# Mutating a minibinder against cellular retinoic acid-binding protein 2

The target was bovine cellular retinoic acid-binding protein 2.

Target sequence: MPNFSGNWKIIRSENFEDLLKVLGVNVMLRKIAVAAASKPAVEIKQEGDTFYIKTSTTVRTTEINFKIGEEFEEQTVDGRPCKSLVKWESENKMVCEQRLLKGEGPKTSWTRELTNDGELILTMTADDIVCTRVYVRE

Starting binder: GEEELEEAIPEIIELAEEAREGDPEARRRARRLVRRQPPEDRDLFRAIWRLFFEAGNGDPEAQEDAFRELQRVLRRRQQ

Backbone model:
């Protein structure tokens, strides 16, 4: 079975600014956020259905811990607190649906998928916009 | 205007990253870039510099402080 564990570096990113735009992030903050998120370092530790994911950039470090099938708290990509629930879509792809803790906004979700070529594909979705970020192991 | 800010913001960020990597010319270029901006825009560029250069060394408290300052500056501009 594929295992997501490893240290991952980004090699491709598409539509991240468009994703932030649909979420209502103003243009100046979008430019700053795109730069801040341009070179993330991602560490994943997986043991069975239990995951730890640490994302580090020049200006911010986040950590999430979750088990498949159990809700946990995190933030949407634009920083709003949410409840997240991750389920396996296939042996190599997990899908996370999110709901905001307070307020309203576009529906958000993310997926993480391992390809046969050893790439990790993160998608982040807000309404109709899909941002794709692709990583390889260091 | 706003279009010129959109072009200059990536530039100051790149200079901050170069300076963090040890390029002494990057700091001098950043100072010149800030001075070229209208006086009302300079606080924005200094806040961005603080976030990417000073806080970019991974100190979470410095990152929070710099981000809070940036948000304050952006909010003031929207009034």

All structures here were computed, and each effect came from comparing predicted interfaces rather than from measurement.

## Leu5 to Glu, Ile9 to Thr, Leu51 to Met

Leu5 and Ile9, in the binder's first helix, rested against the target's Met28, while Leu51 in helix 3 met the target's Val59. With these mutations, the binder was predicted to bind less avidly. The mutant could not be placed reliably on the target. Polar replacements may have suited the greasy methionine poorly, and the starting sequence remained the working design.

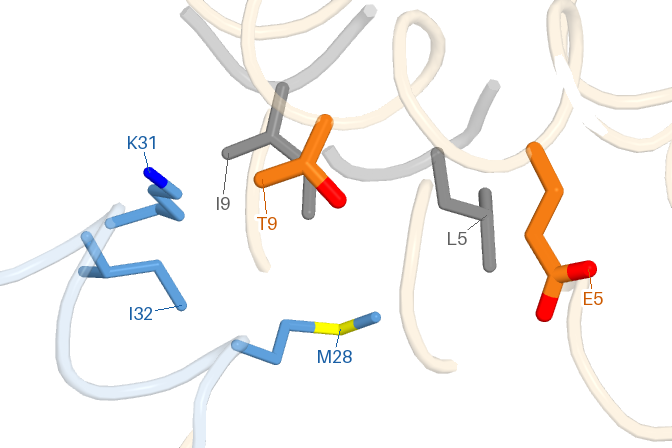
Ile9 to Thr and Leu5 to Glu near target Met28, Lys31 and Ile32, with old side chains gray, new ones orange and target residues blue. Each close-up shows one of several predicted models, with close polar atoms joined by dashes; the description keeps to bonds found in a majority of the models.

## Arg20 to Glu, Ala55 to Lys, Arg77 to Asn

Binder residues Arg20 and Ala55 only grazed the target's Thr58, and Arg77 in helix 4 lay against its Met28. This mutant showed reduced predicted binding and was discarded. Its position on the target was uncertain, leaving no contacts to explain the loss.

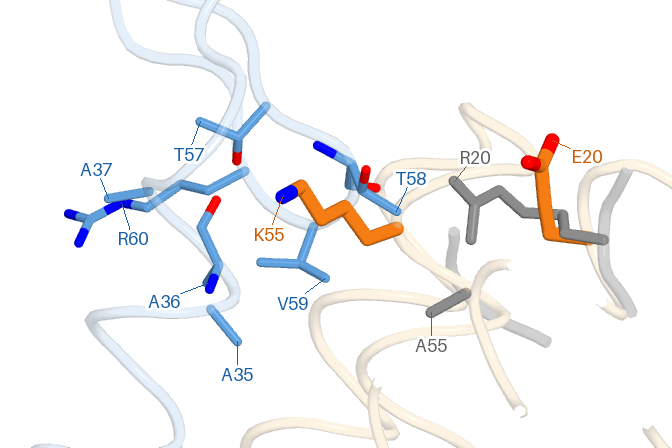
Ala55 to Lys and Arg20 to Glu near target Thr58 and Val59, with the mutant laid onto the earlier design's pose.

## Glu6 to Lys, Arg20 to Ser, Leu51 to His

The binder's Glu6 touched target Val27, Arg20 skimmed target Thr58, and Leu51 covered target Val59. The mutations made predicted binding much weaker and were dropped. No dependable binding arrangement emerged. A polar histidine may have been a poor partner for valine, though its effect was not isolated.

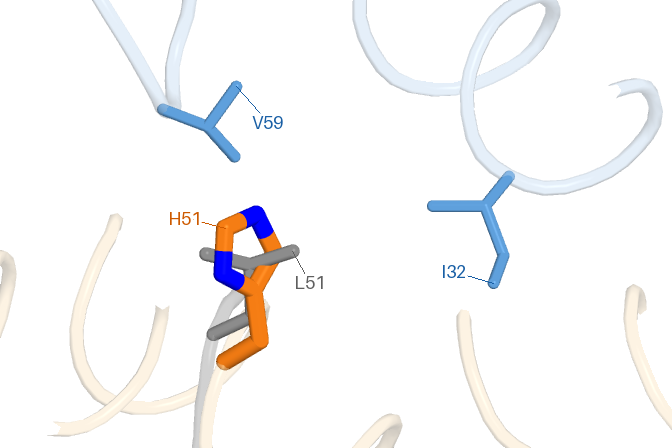
Leu51 to His, with target Ile32 and Val59.

## Phe67 to Trp

Phe67, in the binder's helix 4, had no consistent contact with the target. Mutating it to Trp greatly improved predicted binding, and this mutant became the working design.

Trp67 reached Ile32 and Ala36 on a target helix, along with Val59 and Arg60, and hydrogen-bonded to the Val59 backbone. A backbone-to-backbone hydrogen bond also appeared between binder Asn57 and target Thr58. Tryptophan offers a larger ring system than phenylalanine and an NH donor, which probably let it bridge the target's helix and loop while satisfying a backbone carbonyl.

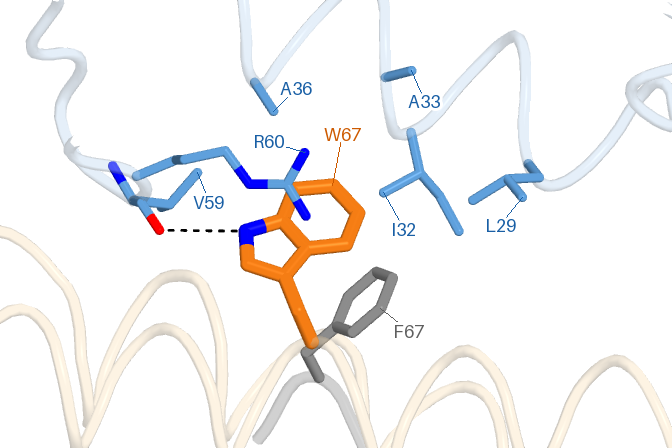
Phe67 to Trp among target Ile32, Ala36, Val59 and Arg60.

## Glu6 to Val, Asp43 to Glu

The binder's Glu6 leaned on target Val27, while Asp43 in helix 3 had no lasting partner on the target. Against the working design, modeled binding was stronger, and both mutations were carried forward.

Val6 kept the Val27 contact and added the target's Lys31, whereas Glu43 still made no regular contact. Valine plausibly suited Val27 and the hydrocarbon stem of the lysine, but neither mutation was tested alone.

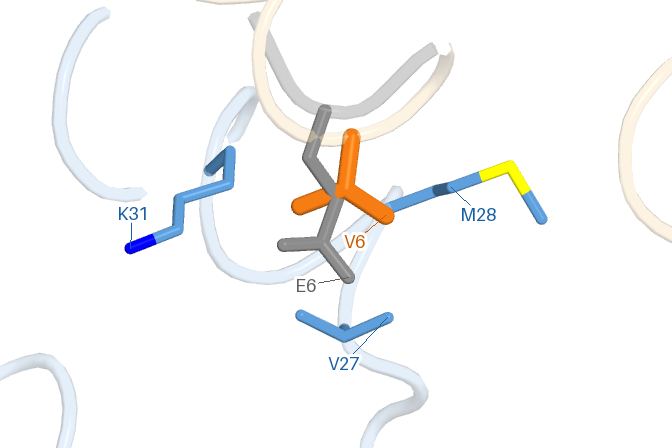
Glu6 to Val beside target Val27, Met28 and Lys31.

## Leu44 to Phe

Leu44, in the binder's helix 3, just brushed target Met28. The modeled complex suggested that Phe here loosened binding, so the working design kept Leu.

Phe44 did settle against target Met28 and Ile32, and binder Gln63 gained contact with target Arg60 and a hydrogen bond to the target's Thr61 backbone. However, the bond between binder Asn57 and target Thr58 disappeared. In this background, accommodating the ring may have cost more at the loop than it gained at the helix.

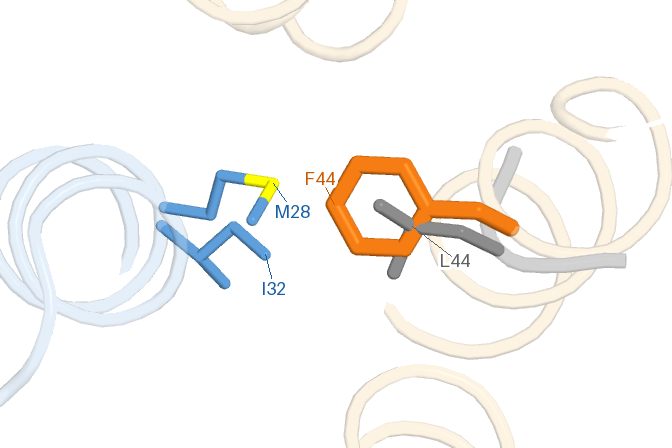
Leu44 to Phe, with target Met28 and Ile32.

## Leu51 to Trp, Ala55 to Gln, Gln63 to Ile

These binder residues all faced the target's loop: Leu51 met Val59, Ala55 grazed Thr58, and Gln63 touched Val59 and hydrogen-bonded to the Thr58 backbone. With these mutations, the binder was expected to bind far less avidly, and they were rejected.

The prediction gave no trustworthy placement. Isoleucine's side chain cannot hydrogen-bond, and the larger residues at 51 and 55 may have crowded the loop.

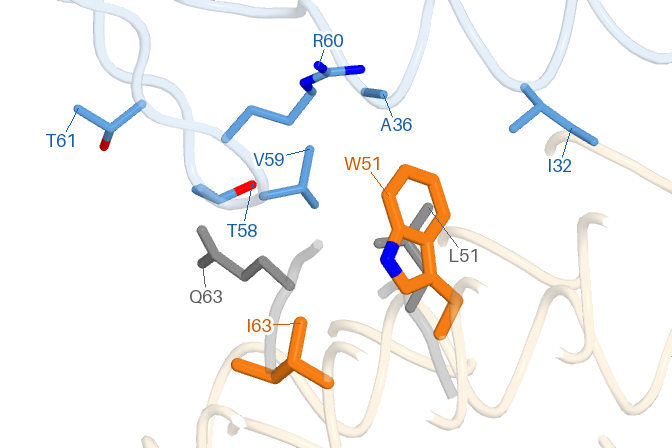
Leu51 to Trp and Gln63 to Ile around target Thr58, Val59 and Arg60.

## Leu51 to Phe

This mutation changed only the binder's Leu51, the neighbor of target Val59. The mutant showed sharply reduced predicted binding and was set aside.

Phe51 still touched Val59, and binder Ala55 and Leu74 picked up target Val59 and Ile32, respectively. But the binder's Asn57 and Gln63 lost their hydrogen bonds to target Thr58, and Gln63 also left Val59. The rigid ring probably shifted the fit against the loop, and hydrogen bonds tolerate little displacement.

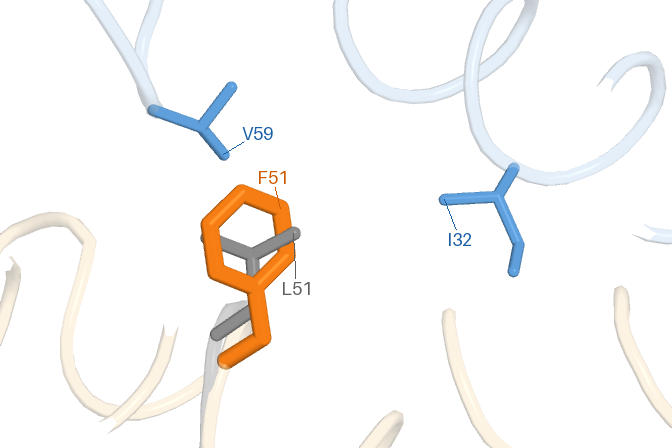
Leu51 to Phe next to target Val59 and Ile32.

## Arg20 to Ala, Gln63 to Met

The binder's Arg20 lightly touched target Thr58, while Gln63 bonded to that residue's backbone and lay against target Val59. The pair made computed binding much weaker and was not kept.

Ala20 had no steady contact, and Met63 touched Thr58 and Val59 without a hydrogen bond. Binder Asn57 also lost its bond to Thr58, Phe52 left Val59, and Trp67 left target Ile32. Methionine has roughly glutamine's reach but lacks its amide, which may have helped hold the loop in register.

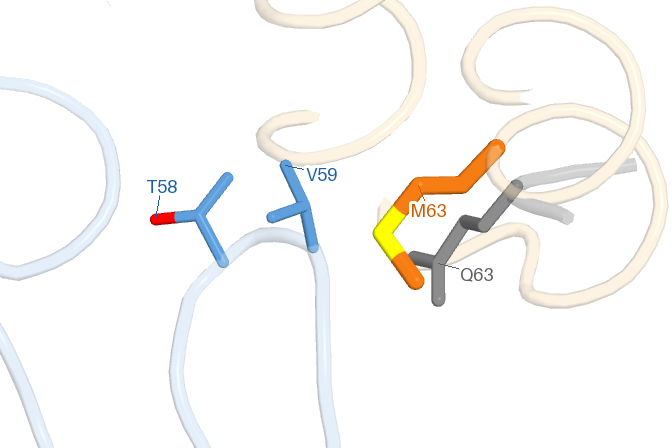
Gln63 to Met at target Thr58 and Val59, with the old binder laid onto the new pose.

## Leu5 to Phe, Arg20 to Glu, Leu44 to Tyr

Binder Leu5 rested on target Met28, Leu44 grazed it, and Arg20 grazed target Thr58. These mutations greatly weakened predicted binding, leaving the working design unchanged.

Phe5 retained Met28, but neither Glu20 nor Tyr44 engaged the target consistently. Binder Trp67 lost target Ala36 and its bond to the Val59 backbone, and the binder's Asn57 lost its bond to Thr58. The loop anchoring seemed to have slipped, though the contacts did not reveal which mutation caused it.

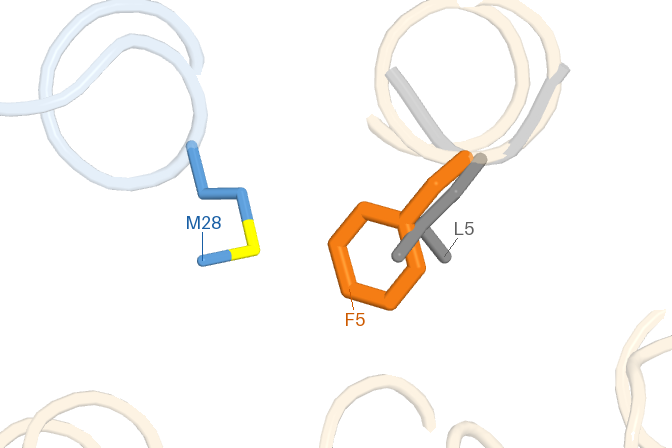
Leu5 to Phe beside target Met28.

## Leu44 to Phe, Gln71 to Phe, Leu74 to Phe

Binder Leu44 skimmed target Met28. In helix 4, Gln71 had no stable target contact and Leu74 lay against target Met28 and Leu29. Compared with the working design, predicted binding was stronger, and this mutant took its place.

On the target, Phe44 met Met28 and Ile32, Phe71 reached Leu29, and Phe74 spanned Asn26, Met28 and Leu29. Binder Ile9 gained target Lys31, while Leu5 left Met28. The rings probably enclosed the hydrophobic face of the target helix more fully. Since Phe44 alone had been unfavorable, either its companions outweighed its cost or they changed how it fitted.

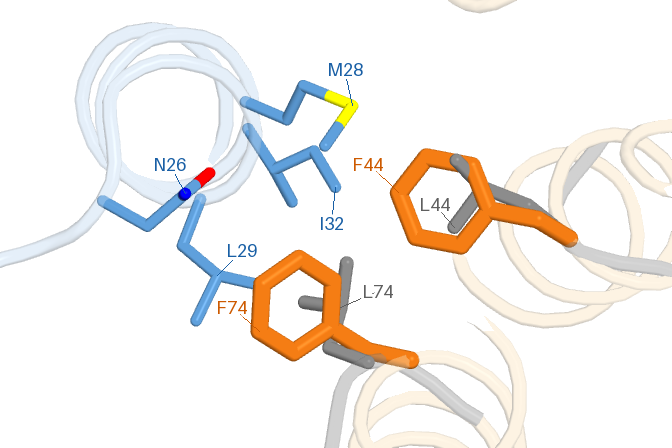
Leu74 to Phe and Leu44 to Phe around target Asn26, Met28, Leu29 and Ile32.

## Phe44 to Ile, Trp67 to Phe

Binder Phe44 touched target Met28 and Ile32, while Trp67 touched target Ile32 and Ala36 and bonded to the Val59 backbone. The modeled complex suggested that these mutations loosened binding considerably, so neither was retained.

Ile44 kept only Met28. Phe67 met target Val59 and Arg60 but lost the helix contacts and the hydrogen bond. Binder Gln63 found a bond to the Arg60 backbone, which apparently did not compensate. This fitted the earlier advantage of Trp67, although Ile44 may have contributed.

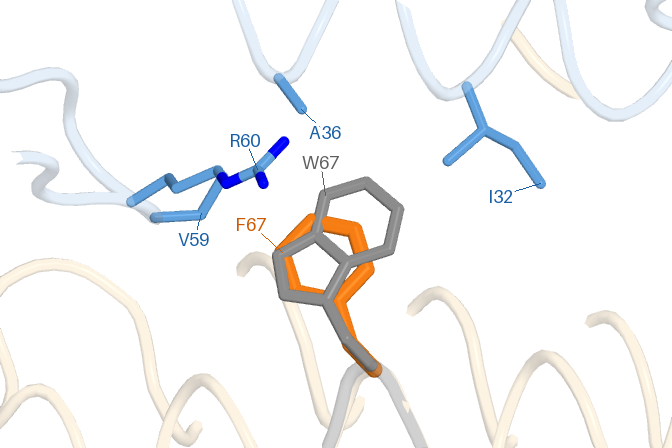
Trp67 to Phe among target Ile32, Ala36, Val59 and Arg60.

## Phe44 to Ile, Leu51 to Ala

The binder's Phe44 covered target Met28 and Ile32, and Leu51 covered target Val59. With both shortened, the binder was predicted to bind much less avidly, and the mutant was discarded.

Ile44 had no persistent contact and Ala51 scarcely reached Val59. Binder Leu5 regained Met28, but Arg77 left it and Ile9 left target Lys31. The smaller side chains probably left gaps. Taken with Leu51 to Phe, this suggested that position 51 needed a particular size and shape.

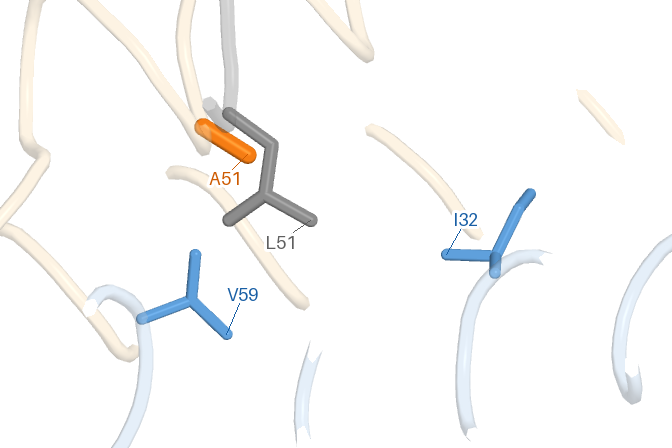
Leu51 to Ala, with target Val59 and Ile32.

## Ile48 to Glu

Ile48, in the binder's helix 3, sat against target Ile32. The Glu mutant showed reduced computed binding and was not adopted.

Glu48 still touched Ile32, and binder Ile9 now did too, so lost contacts did not explain the result. A likely cost was holding a carboxylate, which prefers water, against a hydrocarbon surface.

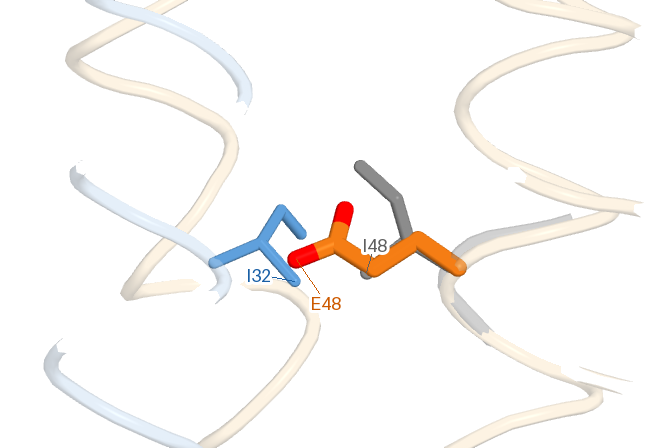
Ile48 to Glu against target Ile32.

## Val6 to Glu, Phe74 to Gly, Gln78 to Glu

Binder Val6 met target Val27 and Lys31, Phe74 spanned target Asn26, Met28 and Leu29, and Gln78 brushed Asn26 and Met28. The mutations made predicted binding far weaker and were dropped.

Glu6 kept only Val27, and Gly74 hardly reached Met28. Glu78 formed a hydrogen bond to Asn26 and binder Leu5 returned to Met28, but these probably could not replace a whole aromatic ring. Glycine also tends to destabilize helices.

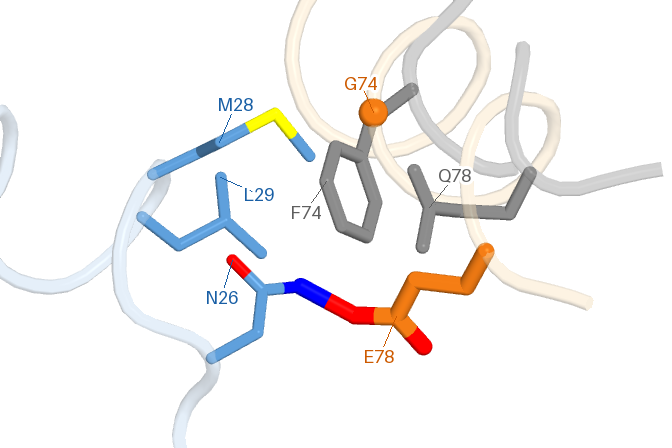
Phe74 to Gly and Gln78 to Glu near target Asn26, Met28 and Leu29.

## Ile48 to Leu

This mutation exchanged the binder's Ile48, a partner of target Ile32, for its isomer. It weakened predicted binding, and Ile stayed.

Leu48 maintained the Ile32 contact and binder Leu5 regained target Met28, so the contacts offered no explanation. With both Glu and Leu falling short, isoleucine's branching close to the backbone may have mattered as well as its hydrophobicity.

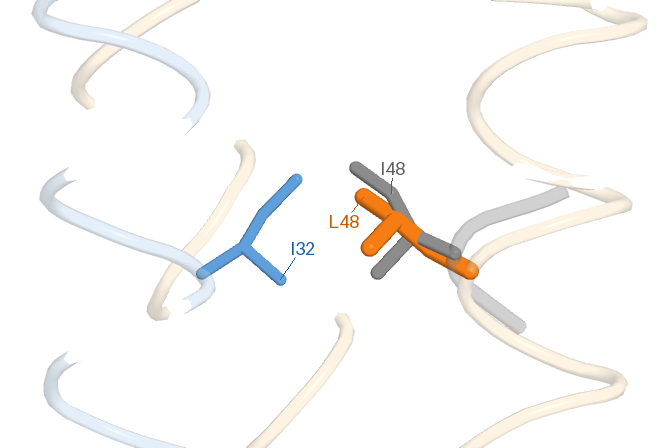
Ile48 to Leu against target Ile32.

## Ile9 to Phe, Phe44 to Arg, Ala55 to Asp

Binder Ile9 touched target Met28 and Lys31, Phe44 touched target Met28 and Ile32, and Ala55 skimmed target Thr58. Relative to the working design, modeled binding was much weaker, and the mutant was rejected.

Phe9 extended its reach to target Ile32 and Ala35, but Arg44 and Asp55 made no lasting contact. Binder Val6, Phe74 and Arg77 also lost target Lys31, Asn26 and Met28, respectively, despite some gains nearby. Replacing a ring with a charge beside the hydrophobic helix may have hurt, and Phe9's own effect remained unknown.

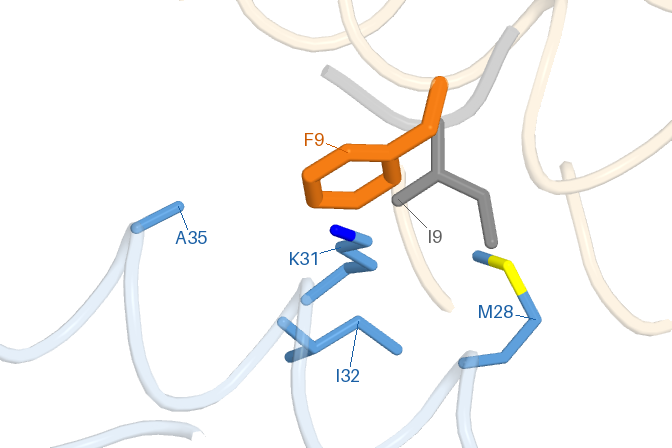
Ile9 to Phe along target Met28, Lys31, Ile32 and Ala35.

## Ile9 to Val, Phe52 to Asp

Binder Ile9 lay against target Met28 and Lys31, while Phe52 in helix 3 linked target Ile32, Ala35 and Ala36 with Val59. The modeled complex suggested a large loosening of binding, so the pair was not kept.

Val9 traded Met28 for Ile32, and Asp52 held only Val59. Binder Ile13 gained Ile32 and Ala36, but Trp67 lost both and Phe74 lost Met28. A short, charged aspartate probably could not fill the nonpolar space the ring had occupied.

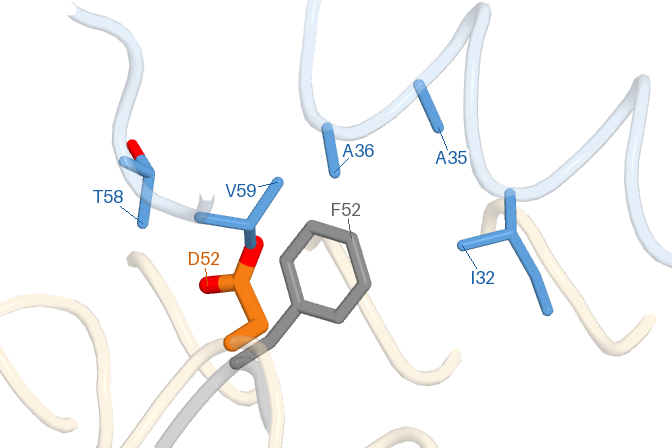
Phe52 to Asp among target Ile32, Ala35, Ala36 and Val59.

## Val6 to Tyr, Gln63 to Ser, Arg77 to Leu

Binder Val6 touched target Val27 and Lys31, and Arg77 touched target Met28. Gln63 bonded to the target's Thr58 backbone and met Val59 and Arg60. With these mutations, the binder was expected to bind less avidly, and the working design stood.

Tyr6 kept only Val27, Leu77 stayed on Met28, and Ser63 merely grazed Thr58 and Val59. Serine can hydrogen-bond but was probably too short here, although the other mutations may have shared the cost.

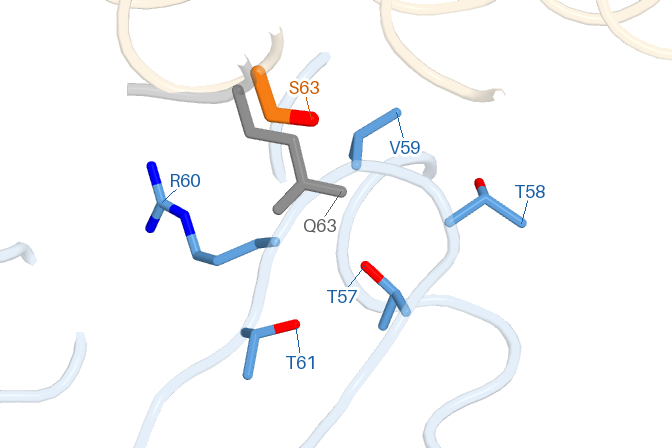
Gln63 to Ser facing target Thr58, Val59 and Arg60.

## The final design

The best design combined Glu6 to Val, Asp43 to Glu, Leu44 to Phe, Phe67 to Trp, Gln71 to Phe and Leu74 to Phe. Its interface was modeled with confidence, and its predicted binding was far stronger than that of the starting binder.

Final binder: GEEELVEAIPEIIELAEEAREGDPEARRRARRLVRRQPPEDREFFRAIWRLFFEAGNGDPEAQEDAWRELFRVFRRRQQ

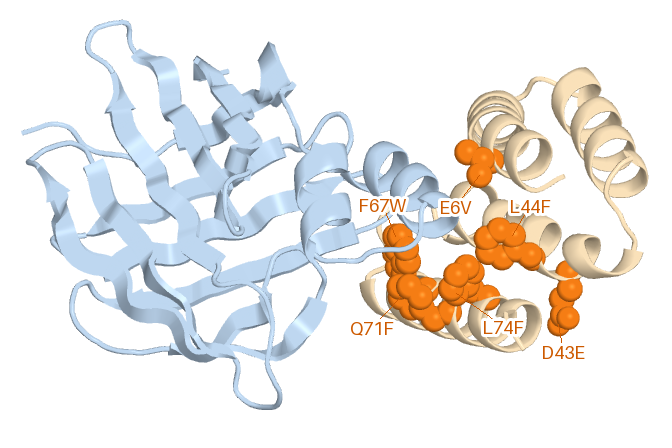
The final complex, with the target pale blue, the binder pale orange and side chains that differ from the start shown as orange spheres.

## What this target wants from a binder

The predictions favored nonpolar cover for the target's helix from Val27 to Ala36. The binder supplied it with Val6, Ile9 and Ile13 on one helix, Phe44 and Ile48 on another, and Leu70, Phe71 and Phe74 on a third, with Arg77 alongside target Met28. Ile48 outperformed both Glu and Leu, while the rings at 44, 71 and 74 were supported only as a group.

At the target's Thr58 and Val59 loop, the predictions favored a close fit and backbone hydrogen bonds. Binder Phe52 and Trp67 bridged helix and loop, and Trp67, with its donor NH, gave the clearest single gain. Position 51 did best with leucine and position 63 with glutamine's long polar side chain, though most alternatives came with other mutations.

The predictions argued against charges facing target Met28 or Ile32, against shrinking the central aromatic residues, and against extra bulk at binder position 51. Added contacts were a poor trade when the hydrogen bonds to the loop were lost with them.